Binder design against a Verrucomicrobiales RNA 2',3'-cyclic phosphodiesterase

This site poses a problem of mixed chemistry. Arginines and glutamates lie close to phenylalanines, methionines and prolines, so a binder has to cover nonpolar surface without burying charges that have no partner. The target is the RNA 2',3'-cyclic phosphodiesterase of a Verrucomicrobiales bacterium, possibly a single domain of it, and the binder is a 66-residue miniprotein. All structures and binding outcomes here come from computation, not measurement.

Target sequence: MSGERIRCFVALDLPGAFRDEATRVQAALRERDLFHGRYTARTNIHLTLKFLGELTPGQVKQAAVVLRGIRFPVCEVRLGGAGMFAPRIIWLKLVGADFFQARVDSELAAWFEPEARFMGHLTIARIKSARDPVALASAVEGLEIAPLTGPANSCSLFRSVLNPEGPRYELLERFEFCHD

Starting binder: MIVATYSIYVPERAINDRYADDLERAIMELSLDYGLNKRNPPIFTVEPSKERPGKAILRADVRPRQ

Predicted structure:
């Protein structure tokens, strides 16, 4: 029992319509049949604010204590266009989380290094192979994404658990934002 | 010909597709640090590290543009 570590991360909770739109975009991509890979399950679509790494139970408790102490107004977010990281990751841009992400980094700095890089995004697919990277990149750039906006009312501390069909995320605690 | 190689350590479990989060973070960091070109993508390989037990190396080998 001692020494077991669980990978944890902090995520921004999304308006439900954002996941619905992401699912629609995934279906449009699937019809194009331009890569072999996996689509992110609807329930796994999220915006990671901060990776915490492999934590002991005491470290999880400490992270939760810090996160409970942060008071934020409700965060307005907007869904942007599609893109790729080094053609292994297809994502949708998410705008509006930068100031909150920076506050989470700042409040956790005594225990966790700030994120070296942050760009708000929702991973929608992971690519194993593509025969024509140019065609794939062009198709992703050409995806039409509804310009949804909406409130993000909370963030959550998750752990990532191994599952045969990919990672399963277990909610450890949710932290509600303040409304005016 | 390979014109550049970038690499980062990842947990050895990242070789397994079930640990996609470890690999995704590493790919994001490489992409943002080096501006990897999606139309001339690098060749990615992941191999266990002989130097650091329990780690693997994610390599991105960049080829010349056409």
């Amino acid at each position: 029992m001692s020494g077991e570590r669980i990978r944890c991360f902090v995520a921004l909770d999304l308006p439900g319509a954002f996941r619905d739109e992401a699912t629609r975009v995934q279906a449009a991509l699937r019809e194009r049949d331009l890569f072999h890979g996996r689509y992110t399950a609807r329930t796994n679509i999220h915006l990671t604010l901060k990776f915490l790494g492999e934590l002991t139970p005491g470290q999880v408790k400490q992270a939760a204590v810090v996160l409970r102490g942060i008071r934020f107004p409700v965060c307005e977010v907007r869904l942007g266009g599609a893109g790729m990281f080094a053609p292994r990751i297809i994502w949708l841009k998410l705008v509006g989380a930068d100031f909150f992400q920076a506050r989470v980094d700042s409040e956790l700095a005594a225990w966790f290094e700030p994120e070296a890089r942050f760009m708000g995004h929702l991973t929608i697919a992971r690519i194993k192979s593509a025969r024509d990277p140019v065609a794939l990149a062009s198709a992703v750039e050409g995806l039409e994404i509804a310009p949804l906006t909406g409130p993000a009312n909370s963030c959550s501390l998750f752990r990532s658990v191994l599952n045969p069909e990919g990672p399963r995320y277990e909610l450890l605690e949710r932290f509600e934002f303040c409304h005016d | 010909m390979i014109v550049a190689t970038y690499s980062i350590y990842v947990p050895e479990r990242a070789i397994n597709d079930r640990y996609a989060d470890d690999l995704e973070r590493a790919i994001m960091e490489l992409s943002l640090d080096y501006g990897l070109n999606k139309r001339n993508p690098p060749i990615f390989t992941v191999e266990p590290s002989k130097e650091r037990p329990g780690k693997a190396i994610l390599r991105a080998d960049v080829r010349p543009r056409q």

Each variant is built on, and compared with, the best design so far, called the working design. Residues belong to the binder unless marked as the target's.

Variant 1. When E24R/E29D is applied, binding is expected to weaken sharply, and no reliable complex is predicted. In the starting design, E24 on the first helix lies against target I89 and T123, hydrogen-bonds to the latter and forms a salt bridge with target R126. E29 rests on target R117. An arginine at 24 would face another positive charge, a plausible cause, although the shorter acid at 29 may contribute.

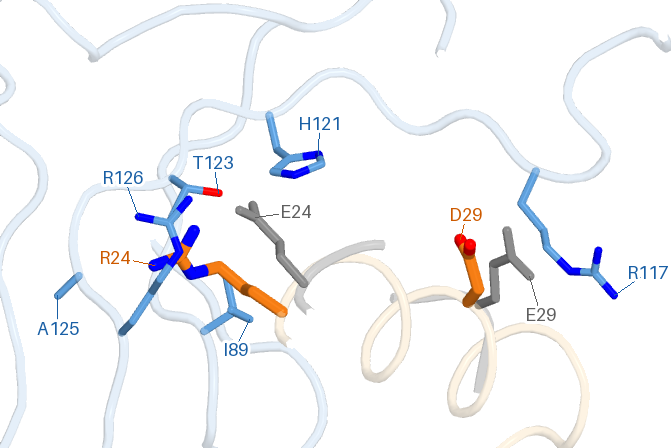
E24R/E29D laid onto the earlier pose near target I89, R117, T123 and R126, with old side chains gray, new ones orange and target residues blue. Throughout, dashed lines are the polar contacts of just the one model drawn; the text goes by what most predictions agree on, which may be fewer bonds.

Variant 2. Relative to the working design, R18I/D21E/R25K/K38Y is predicted to bind about the same. Loop residue 18 moves from target L162 to target K128. On the helix, E21 trades a salt bridge with target R126 for one with target R7 and hydrogen-bonds to target S160 and Y169, while K25 stays on target F51 and pairs with target E115. In the following loop, Y38 still touches target A137 and E141 but cannot form lysine's salt bridge. Gains and losses may cancel, and nothing is carried forward.

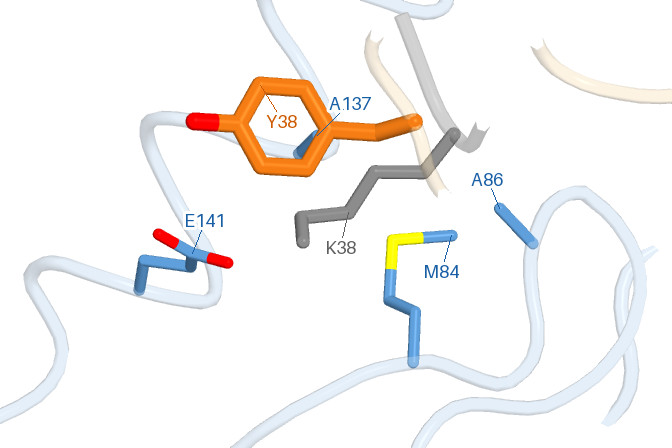
K38Y beside target M84, A86, A137 and E141.

Variant 3. For the R25K/I27A variant, the interface is predicted to be weaker. K25 again pairs with target E115, but leaves target F51. I27 lies against target F85 and R88, whereas alanine only grazes target F85 and I89. Since R25K also appears in the neutral variant 2, the loss of nonpolar bulk at 27 is the likelier cause.

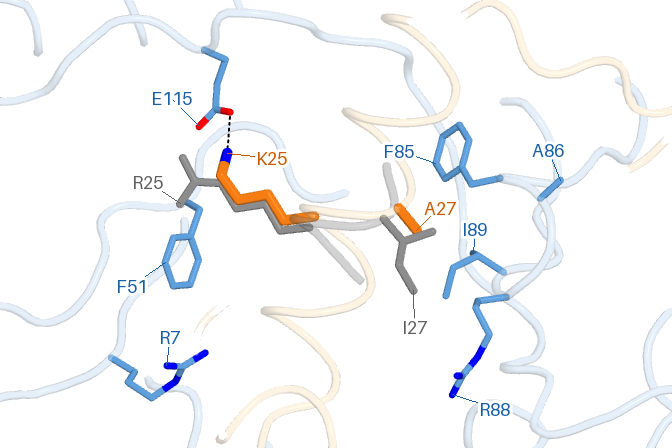
I27A/R25K among target F51, F85, R88, I89 and E115.

Variant 4. With D17E/Y19V, contact with the target is expected to weaken greatly, and the model finds no dependable pose. Both positions are in the loop before the helix, where D17 only brushes target K128 and Y19 rests on target L162. Valine is shorter than tyrosine and branches near the backbone, so it could lose that contact or reshape the loop. The pair does not separate this from an effect of D17E.

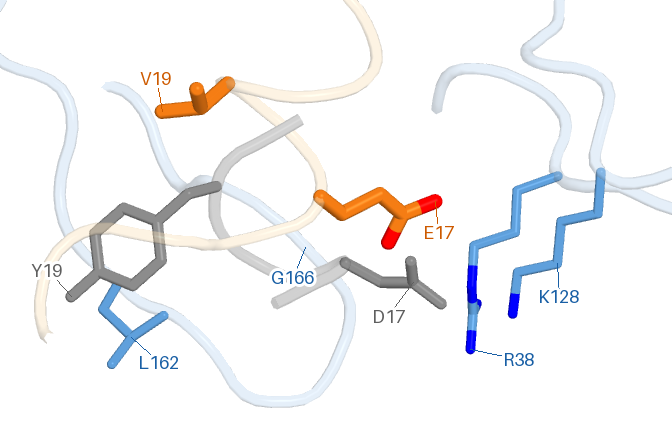
Y19V/D17E laid onto the earlier pose near target R38, K128 and L162.

Variant 5. Against the working design, D17Y/D21L/M28Y/R39Y is predicted to bind far worse, with no credible placement on the target. It removes the salt bridges from D21 to target R126 and from loop residue R39 to target E141. It also puts a rigid ring where the flexible M28 meets target F85, and another at the lightly engaged position 17. Lost charge pairing and crowding are both possible explanations.

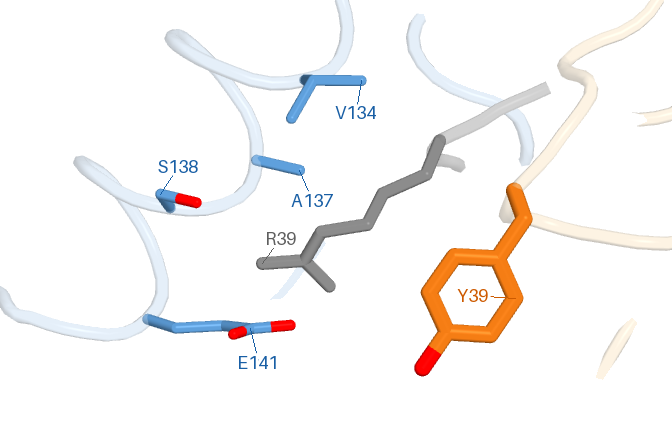
R39Y laid onto the earlier pose beside target V134, A137, S138 and E141.

Variant 6. For A20T/D21S, the predicted interface is about as strong as before. A20, early in the helix, only skims target R126, and threonine makes no lasting contact. S21 gives up the salt bridge to that arginine and just reaches target F51. This bridge therefore seems dispensable, and its loss alone is unlikely to explain variant 5. The starting design remains the working design.

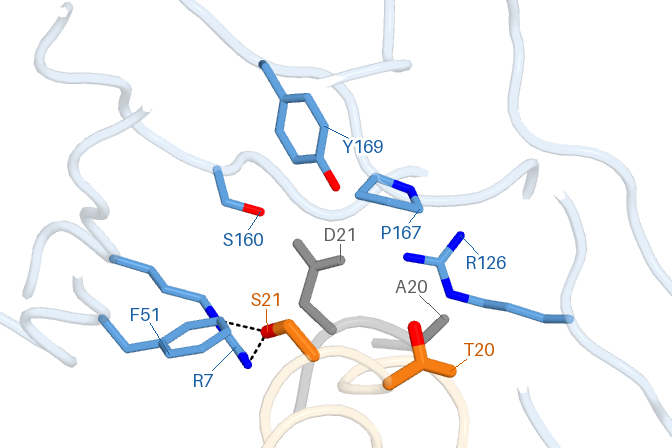
D21S/A20T near target R7, F51, R126 and Y169.

Variant 7. When L23D/R39K is applied, binding is expected to weaken. L23 on the helix hardly meets target R88, while aspartate forms salt bridges with target R88 and R126. K39, however, keeps none of arginine's contacts with target V134, A137, S138 and E141, and D21 loses its pairing with target R126. The new acid may partly compete with an existing one, and its bridges apparently do not repay the losses.

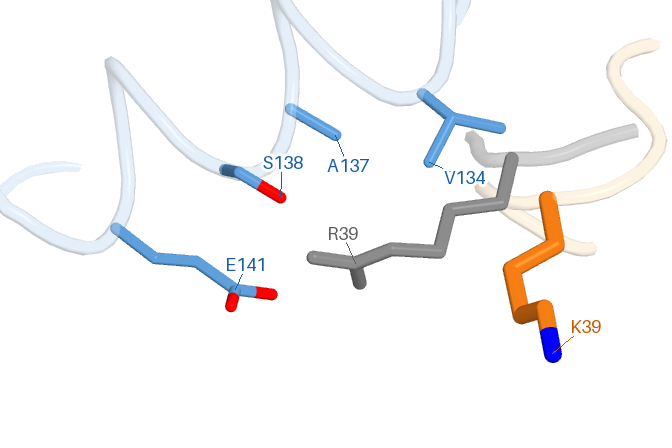
R39K beside target V134, A137, S138 and E141.

Variant 8. Relative to the working design, R13M/D33N is predicted to bind better. Loop residue R13 forms a salt bridge with target E54 but also sits near the like charge of target R7, whereas neutral methionine touches both only lightly. On the helix, N33 replaces a salt bridge to target R117 with a hydrogen bond. E24 gains a hydrogen bond to target H121, and L32 gains a backbone hydrogen bond with target R117. Relief of repulsion is a reasonable inference, though neither substitution is tested alone. Both enter the working design.

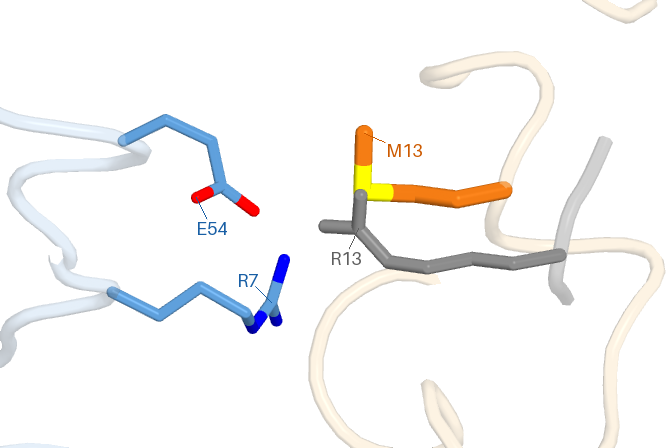
R13M near target R7 and E54.

Variant 9. For the M13K/A20L/D21Q/K38R variant, binding is predicted to be much weaker, and no trustworthy complex emerges. Lysine restores a positive charge at 13, and leucine adds bulk where A20 now lies against target R126. Glutamine removes the charge with which D21 pairs with that arginine, and R38 enlarges a lysine that contacts target M84, A86 and E141. The contacts do not single out a cause.

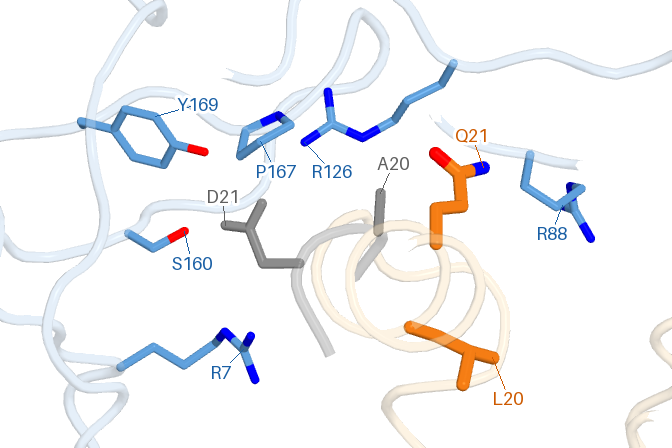
D21Q/A20L laid onto the earlier pose near target R7, R126, P167 and Y169.

Variant 10. Under R18T/Y19H/E24L/P42L, contact with the target is expected to deteriorate severely, leaving no convincing pose. R18 and Y19 both rest on target L162, and loop residue P42 on target P87. Leucine at 24 can neither hydrogen-bond to target H121 and T123 nor pair with target R126. Stranding those polar groups would fit variant 1, but the other changes could matter as much.

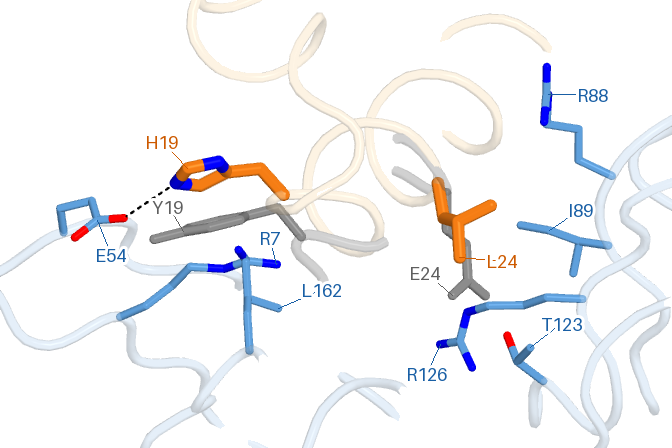
E24L/Y19H near target I89, T123, R126 and L162.

Variant 11. Compared with the working design, I27M/S31F/N33D/I43F is predicted to bind better. M27 keeps isoleucine's contacts with target F85 and R88. A helical turn later, F31 covers target M119 as well as the F85 that serine touches, and D33 restores the salt bridge to target R117. On the second strand, where I43 has no lasting contact, phenylalanine settles against target A86, P87, P133 and V134. M28 also gains target F118 and M119. Greater nonpolar burial is the likely benefit, though it cannot be assigned to one substitution. All four are carried forward, returning position 33 to its starting residue.

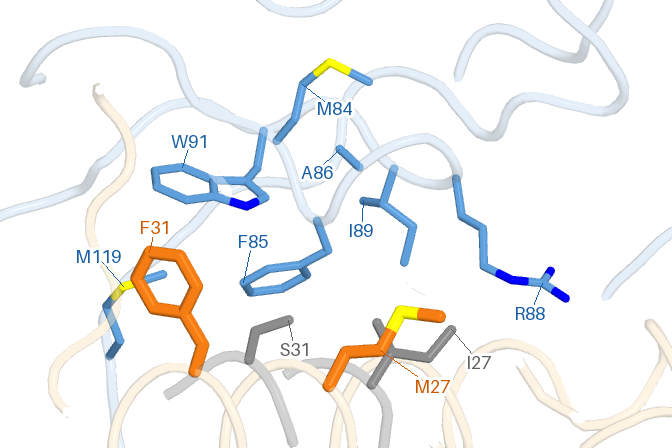
I27M/S31F around target F85, R88, I89 and M119.

Variant 12. For R18E/F31V/K38E/F43I, the modelled interface is weaker. E18 shifts from target L162 to target N163. E38 abandons lysine's current contacts, a hydrogen bond to the backbone of target A82 and packing on target G83 and W91. V31 keeps target F85 but loses target M119, and I43 only grazes target A86 and P87. This supports a role for the two aromatic rings, although the charge reversals confound it.

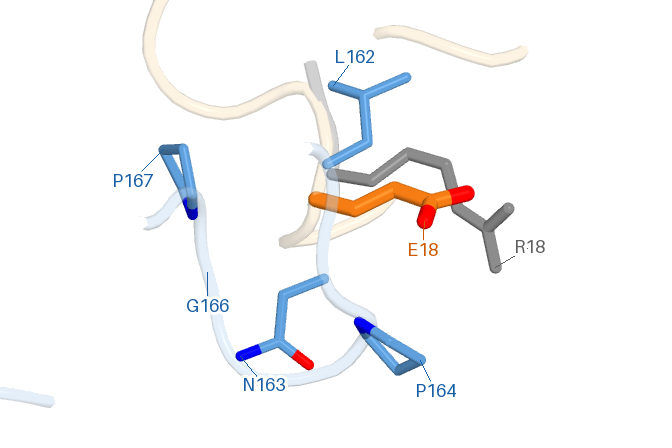
R18E beside target L162, N163 and P164.

Variant 13. When A20M/L32F is applied, binding is expected to weaken greatly. M20 stays on target R126 and adds target P167. L32 on the helix fits against target R117, F118 and M119, but phenylalanine retains only the arginine. The flat ring may suit this spot less well than leucine, or methionine may crowd the start of the helix. The modest contact changes do not fully explain so large a predicted loss.

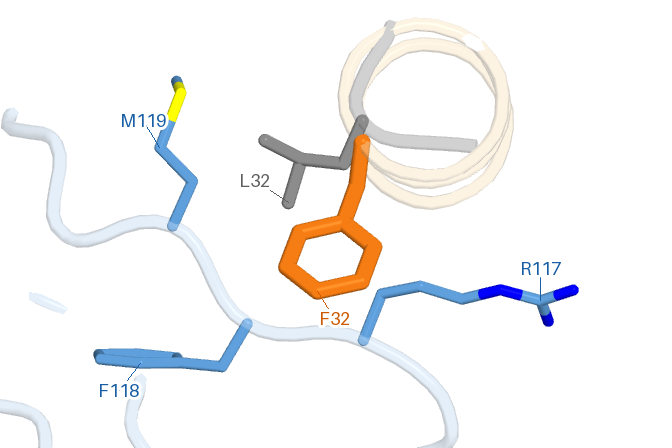
L32F beside target R117, F118 and M119.

Variant 14. Relative to the working design, D17Y/Y19R/K38P/F43T is predicted to bind far worse, and its position on the target is unresolved. D17 is only loosely engaged near target P164, while Y19 lies on target L162. Proline lacks the amine with which K38 can bond to the backbone of target A82, and threonine is too small to replace F43 against target P87 and P133. Several contacts are put at risk together, so the cause stays open.

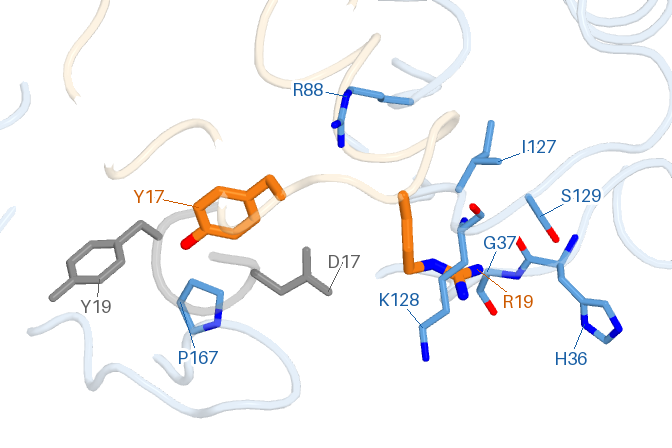
D17Y/Y19R laid onto the earlier pose near target H36, I127, K128 and P167.

Variant 15. For the R18H/M27T variant, predicted binding is far weaker, and no pose is well supported. R18 normally leans on target L162, and M27 on target F85 and R88. Isoleucine at 18 is tolerated in variant 2, whereas shrinking residue 27 accompanies a predicted loss in variant 3. That points tentatively to threonine, which is short, polar and less suited to a helix.

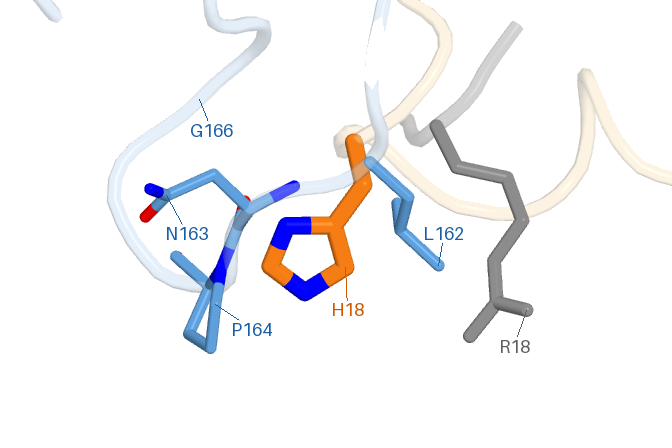
R18H beside target L162, N163 and P164.

Variant 16. With L23M/E24Q, contact with the target is expected to weaken. M23 loses leucine's faint contact with target R88. Q24 still lies against target F85 and I89 and hydrogen-bonds to target H121 and T123, but its salt bridge with target R126 becomes a hydrogen bond. Because the other contacts at 24 survive, the negative charge itself appears valuable, although L23M is not excluded.

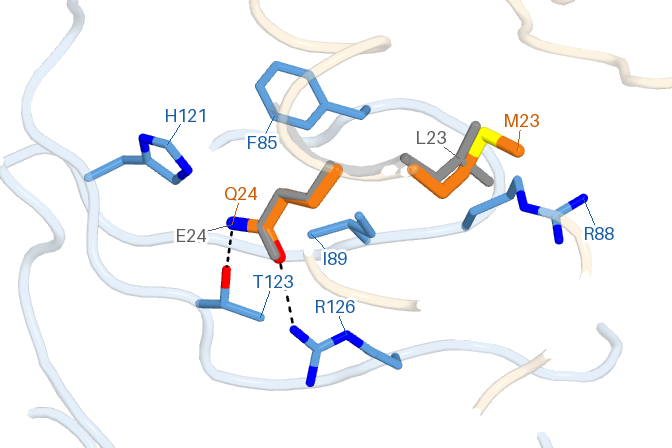
E24Q/L23M among target F85, R88, H121, T123 and R126.

The best design overall is variant 11, which differs from the start by R13M/I27M/S31F/I43F. Its interface is modelled with confidence, and it is predicted to bind far better than the starting design.

Final binder: MIVATYSIYVPEMAINDRYADDLERAMMELFLDYGLNKRNPPFFTVEPSKERPGKAILRADVRPRQ

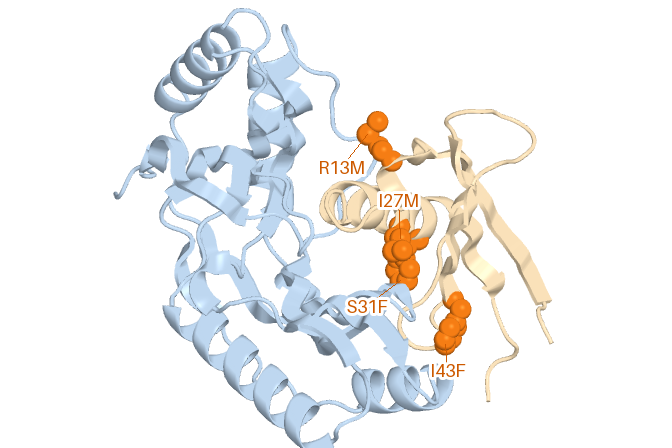
The final complex, with the target pale blue, the binder pale orange and side chains that differ from the start as orange spheres.

The predictions favor a helix that covers the target's nonpolar patch of F85, F118 and M119, using methionines at 27 and 28, phenylalanine at 31 and leucine at 32. Next to it, they favor an aromatic residue at 43 against target P87, P133 and V134, with F44 making a backbone hydrogen bond to target A86. The clearest polar preference is glutamate at 24, serving target H121, T123 and R126, since every variant that replaces it is predicted to bind worse. The same holds for Y19 on target L162, though neither position is changed alone.

Around this core, the favored design pairs D22 with target R7, R25 with target E115 and D33 with target R117, and keeps K38 by the backbone of target A82. Positions 21 and 33 accept some other polar side chains. The predictions argue against a positive charge at 13 near target R7, small residues at 27, 31 or 43, and extra bulk at 20 or 32, all inferred from combined substitutions. On this target, they favor fuller nonpolar packing around a well-placed glutamate over simply adding salt bridges.